# Side-chain swaps in a minibinder against a Bacillota SCP2 domain-containing protein

The target is an SCP2 domain-containing protein from Bacillota.

Target sequence: MAIKDELQQLANIMESSPEPISTLNAVYQFNVKDDCAYQVSFQEGVVEVAEGVVVPPDCTLILNENNLRKLLNDELNATMAFMTGSLKVEGKMGLALKLQEILKKYTR

Starting binder sequence: SLEARKEKIIKRVEEAMKKVKKAIEKEIKNEEDKAELRRALASLKEVLELFKKVDDESAVDIFEKNGKKLVKLVLKEQEELKASQ

Predicted starting complex, target first:
Amino acid sequence: MAIKDELQQLANIMESSPEPISTLNAVYQFNVKDDCAYQVSFQEGVVEVAEGVVVPPDCTLILNENNLRKLLNDELNATMAFMTGSLKVEGKMGLALKLQEILKKYTR
Amino acid sequence: SLEARKEKIIKRVEEAMKKVKKAIEKEIKNEEDKAELRRALASLKEVLELFKKVDDESAVDIFEKNGKKLVKLVLKEQEELKASQ
């Protein structure tokens, strides 16, 4: 399944049960190695997925495709990935940690 | 020595954890901001556990670099949250 389709599936799930994201207003960017960037925008329970860099992001996660899939499925130890360099974070670190917490609520 | 390098980073992580704990207990009033710092504190605790397990010089090189970066990011976030109270 393509990365955009996986992000859109997750966006649809989040919008159908929006309580964990209801107060989140932020733009996340995923720079996927050997692929394009993807943006996921959260605004008052609405989740939008875009290919490319369409607006300035608040938090950018830089990782490969496999680790992105693991992250989205709550299968990535984000701290270990950061410490090994397989995940890089730019912008607001608090948003990265909050995203990990939110994903736990939708995947497990 | 390899152990001396690990000890230096562990100390920096522990000092950052003390500052974050103090901020949660005494300086941050907003509950969402406290929750953010508690998540950061949990990350720092994981870093300590990783350093206890690593014995390889190449792994210590990577963990030292990225551990220092994580500490800087957490402390910056703490200061920004304190300023916004």

All complex structures here are predicted, and every effect on binding is computed from them rather than measured.

## 1. V47F and L50I

Together, the binder swaps V47F and L50I give a large predicted loss. In the starting design, Val47 on helix 2 rests against target Met83, while Leu50 touches target Met80 and Met83. The candidate cannot be placed reliably on the target. Crowding by the phenyl ring is plausible, but its effect cannot be separated from that of the β-branched isoleucine.

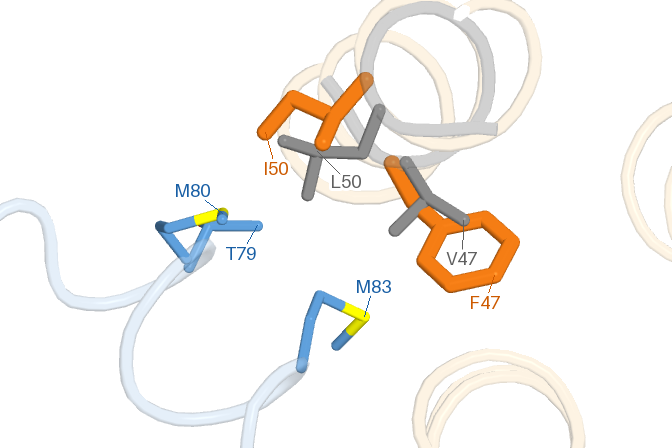
V47F and L50I beside target Thr79, Met80 and Met83, with old side chains in gray, new ones in orange and target residues in blue. Here and below, any dashes link polar atoms that lie close in one sampled model; the text counts only contacts that most of the models share.

## 2. V47L

With V47L alone, the modelled interaction gets much weaker. Leucine is hydrophobic like valine, yet no dependable binding geometry emerges. This suggests that the space beside target Met83 fits a compact side chain and has little room for a longer one.

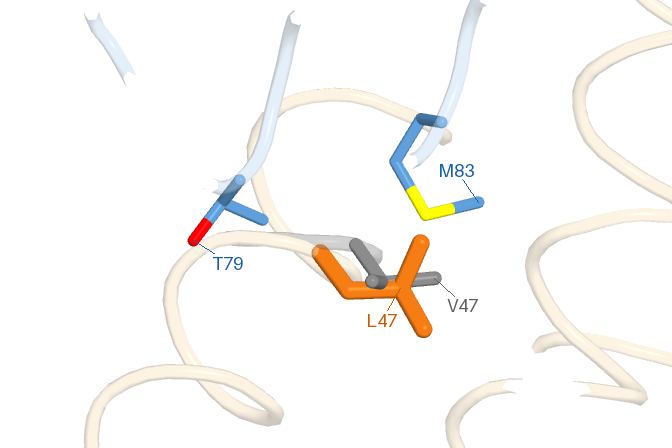
V47L next to target Thr79 and Met83.

## 3. K69V and E77V

The helix 3 pair K69V and E77V is predicted to weaken binding. Val69 keeps the lysine's contact with target Phe82 and adds target Met93, while Val77 loses the glutamate's marginal contact with target Met93 and Gly94. On helix 2, binder Arg39 leaves target Leu97 and Lys98, and binder Glu36 leaves target Gly94 and sits near the like-charged target Glu101. These shifts may outweigh the added packing, though neither swap can be blamed alone.

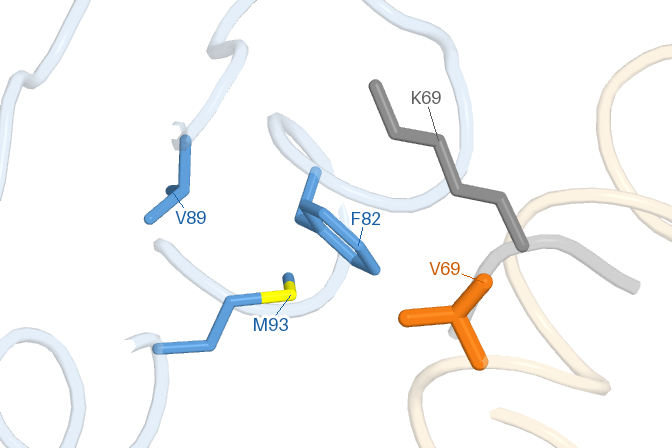
K69V with target Phe82, Val89 and Met93.

## 4. S43Q

The modelled interface deteriorates with S43Q. Ser43 on helix 2 hydrogen-bonds to target Thr79. Glutamine retains that bond and also presses against target Thr79 and Leu97. The extra contact brings no benefit, perhaps because a small polar residue makes the same bond with less crowding.

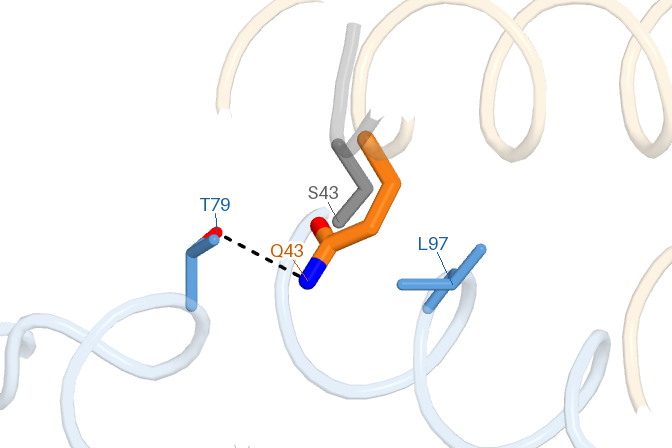
S43Q near target Thr79 and Leu97.

## 5. D61N

D61N produces a large predicted gain, and this candidate becomes the parent sequence. Neither aspartate nor asparagine at this helix 3 position touches the target consistently. Farther along the helix, binder Glu77 acquires a hydrogen bond to the backbone of target Met93. Removing a negative charge may help the helix settle against the target, but direct contacts do not explain the gain.

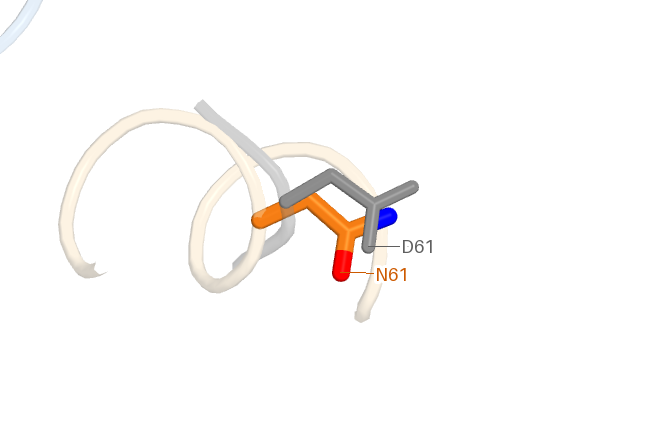
D61N, with no target residue close enough to be drawn.

## 6. R39K

The R39K candidate is predicted to bind far more weakly than the new parent sequence. Arg39 on helix 2 lies against target Leu97, Lys98 and Glu101, forming a salt bridge with Glu101 despite the nearby positive charge of Lys98. With lysine, the binder's placement becomes uncertain. Positive charge alone appears insufficient, so side-chain shape probably matters.

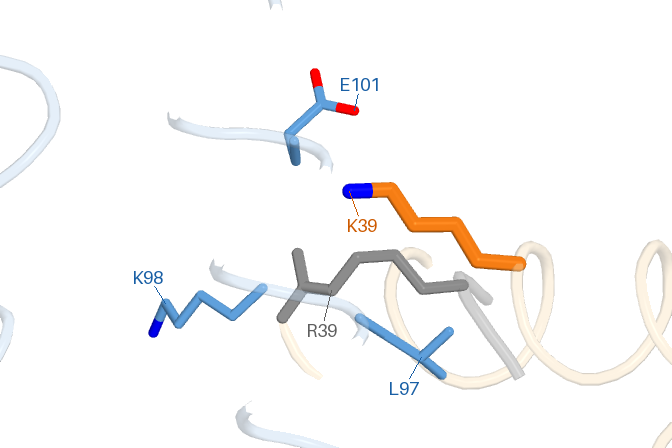
R39K alongside target Leu97, Lys98 and Glu101.

## 7. E32F

E32F makes the modelled interaction weaker. Glu32 on helix 2 pairs with target Lys98 in the starting design, but has no persistent target contact in the parent sequence, and phenylalanine finds none either. Binder Glu46 gains a hydrogen bond to target Thr79, while binder Glu77 loses its bond to the target Met93 backbone. The cost may therefore be indirect.

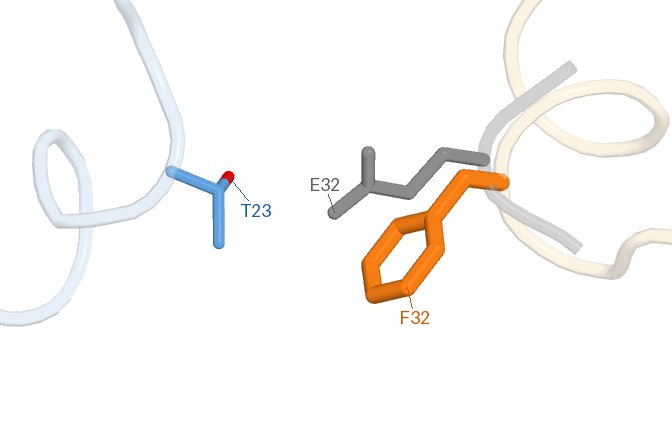
E32F shown with target Thr23.

## 8. E77D

A predicted loss follows the E77D swap. Binder Glu77 sits against target Met93 and hydrogen-bonds to the backbone of Met93 and Gly94, whereas aspartate only grazes Gly94. Binder Leu70 also loses contact with target Met93. In this parent sequence, the shorter side chain seems to leave the carboxylate poorly placed for those bonds.

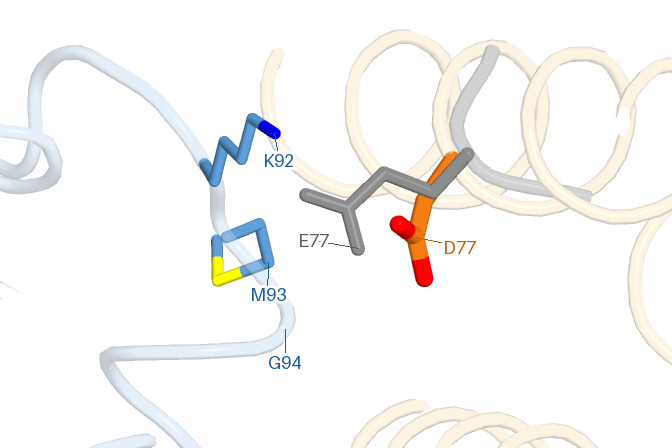
E77D beside target Lys92, Met93 and Gly94.

## 9. V47Y

The modelled interface deteriorates sharply with V47Y. Valine's contact with target Met83 gives way to a complex too uncertain to interpret. Tyrosine, like the leucine and phenylalanine tried here, is larger than valine, which supports the inference of a tight size limit.

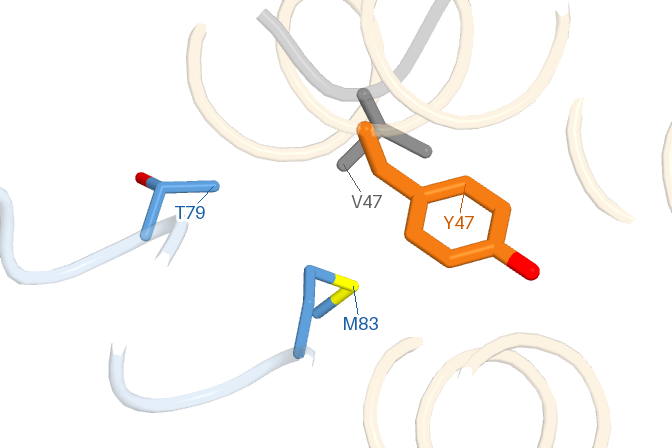
V47Y near target Thr79 and Met83.

## 10. R39T and K69M

Combining R39T with K69M is predicted to weaken binding greatly. Binder Thr39 hydrogen-bonds to target Glu101 but lacks arginine's salt bridge and its packing along target Leu97 and Lys98. Binder Met69 still meets target Phe82, although binder Asn66 and Leu73 no longer pack against that residue. Threonine may be too short to cover the surface that arginine does, but either swap could contribute.

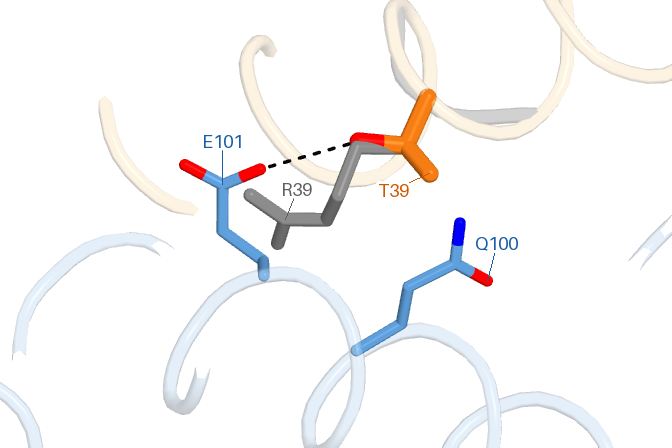
R39T with target Gln100 and Glu101, the old binder superimposed on the new pose.

## 11. E36T

With E36T the modelled interaction gets stronger, and the swap joins D61N in the parent sequence. Glu36 on helix 2 rests on target Gly94, which threonine only brushes. No new contact accounts for the gain. One possibility is that a smaller, uncharged residue is easier to accommodate so close to the target's backbone.

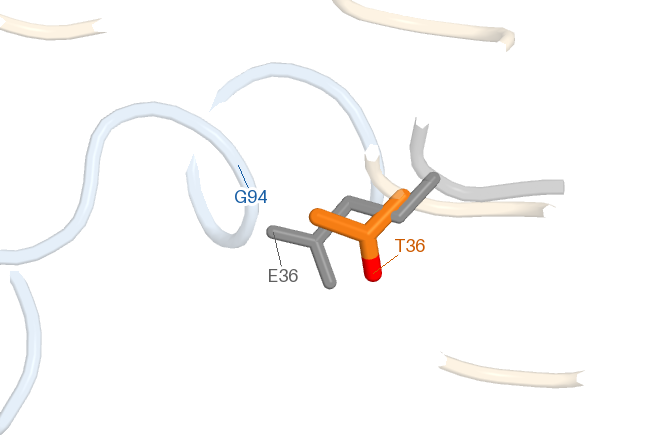
E36T next to target Gly94.

## 12. I9M and A40L

The candidate carrying I9M and A40L is predicted to bind more tightly, and both swaps are carried forward. Position 9 on helix 1 has no lasting target contact with either residue. On helix 2, Ala40 scarcely reaches target Leu97, whereas Leu40 settles onto target Met93 and Gly94. Meanwhile, binder Leu73 gives up target Met93, and binder Arg39 loses its packing on target Glu101 but keeps the salt bridge. Leucine's added hydrophobic surface is a plausible cause, though the pair does not isolate it.

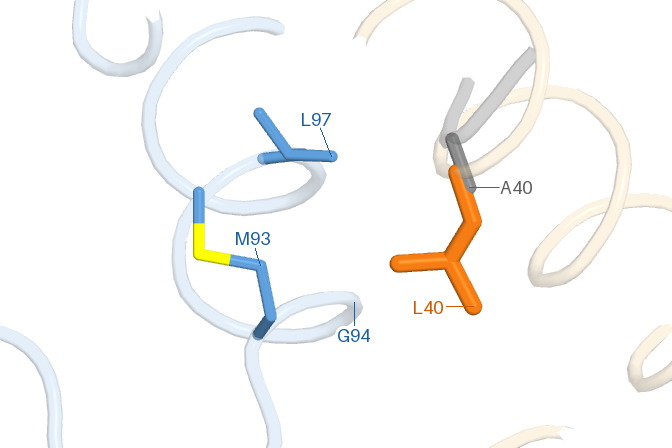
A40L with target Met93, Gly94 and Leu97.

## 13. F63Y

F63Y leaves predicted binding essentially unchanged, so the parent sequence stands. Either ring at this helix 3 position lies against target Met83 and Thr84. The shared aromatic surface probably does the work, with the hydroxyl merely tolerated.

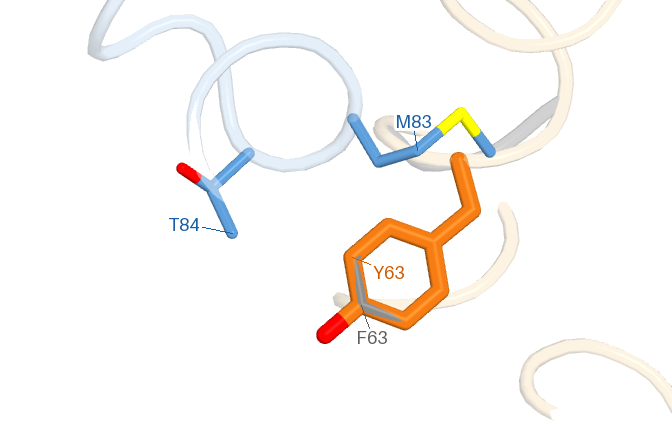
F63Y beside target Met83 and Thr84.

## 14. L40A and E77D

L40A with E77D brings neither a clear predicted gain nor a loss, and is not retained. Binder Ala40 loses leucine's contacts with target Met93 and Gly94, while binder Leu73 picks up target Val89 and Met93. Unlike in candidate 8, binder Asp77 keeps the hydrogen bonds to the target Met93 and Gly94 backbone. Repacking may compensate for the smaller residues, which suggests that Leu40 is not essential and that the length needed at position 77 depends on its surroundings.

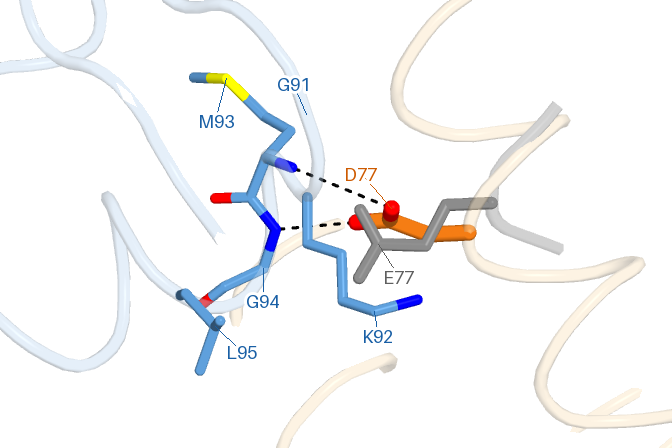
E77D along the target stretch from Gly91 to Leu95.

## 15. E32N

The modelled interaction holds about steady with E32N, and the parent sequence keeps glutamate. Binder Glu32 now forms a salt bridge with target Lys98, while asparagine makes no consistent target contact. That bridge comes and goes between designs and appears to contribute little.

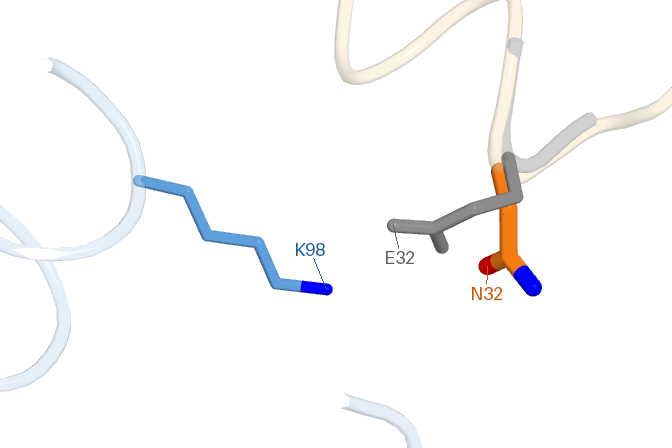
E32N near target Lys98.

## 16. R39L

R39L is predicted to bind about as tightly as the parent sequence and is not adopted. Leucine covers target Leu97, Lys98 and Glu101, but the salt bridges from binder Arg39 to target Glu101 and from binder Glu32 to target Lys98 disappear. So does arginine's like-charge approach to Lys98. Given the lysine and threonine candidates, albeit from an earlier parent sequence, well-fitted packing seems to matter more here than charge.

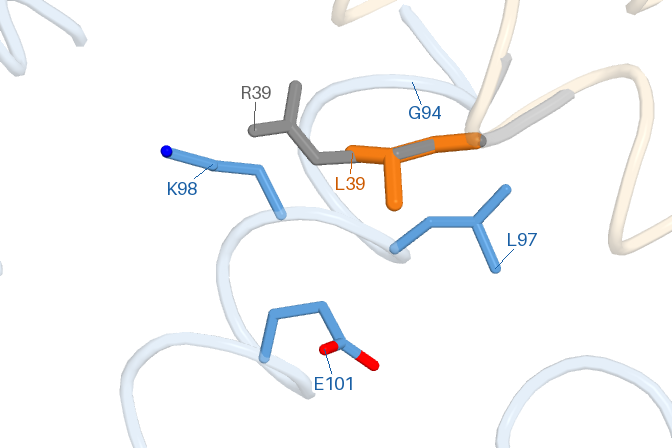
R39L with target Gly94, Leu97, Lys98 and Glu101.

## The best design and what the predictions favor

The best design is candidate 12, which carries I9M, E36T, A40L and D61N. Its interface is modelled with confidence, and it is predicted to bind much more tightly than the starting design.

Final binder sequence: SLEARKEKMIKRVEEAMKKVKKAIEKEIKNEEDKATLRRLLASLKEVLELFKKVDDESAVNIFEKNGKKLVKLVLKEQEELKASQ

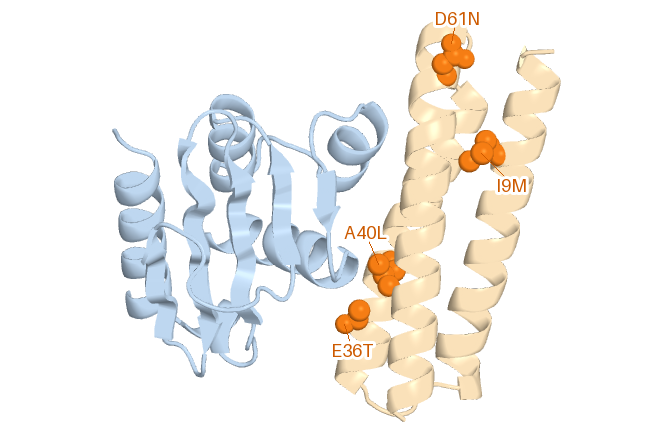
The whole final complex, with the target in pale blue, the binder in pale orange and side chains that differ from the start as orange spheres.

The predictions favor a largely hydrophobic face on binder helices 2 and 3. Binder Val47, Leu50, Phe51 and Phe63 surround target Met83, while binder Asn66, Lys69, Leu70 and Leu73 cover target Phe82. Position 47 does best with compact valine, and position 63 accepts phenylalanine or tyrosine. Target Met93 can be covered by binder Leu40 and Leu70, or by Leu73. Position 39 suits arginine or leucine, both of which lie along target Leu97 and Lys98.

Among polar binder residues, the models favor small Ser43 at target Thr79 and a carboxylate at position 77 that reaches the target Met93 and Gly94 backbone, with glutamate the safer choice. They also prefer neutral Thr36 and Asn61 to the acidic originals, although neither makes substantial target contact.

The predictions argue against larger residues at binder position 47, glutamine at 43, phenylalanine at 32 and lysine at 39, as well as the pairs K69V with E77V and R39T with K69M.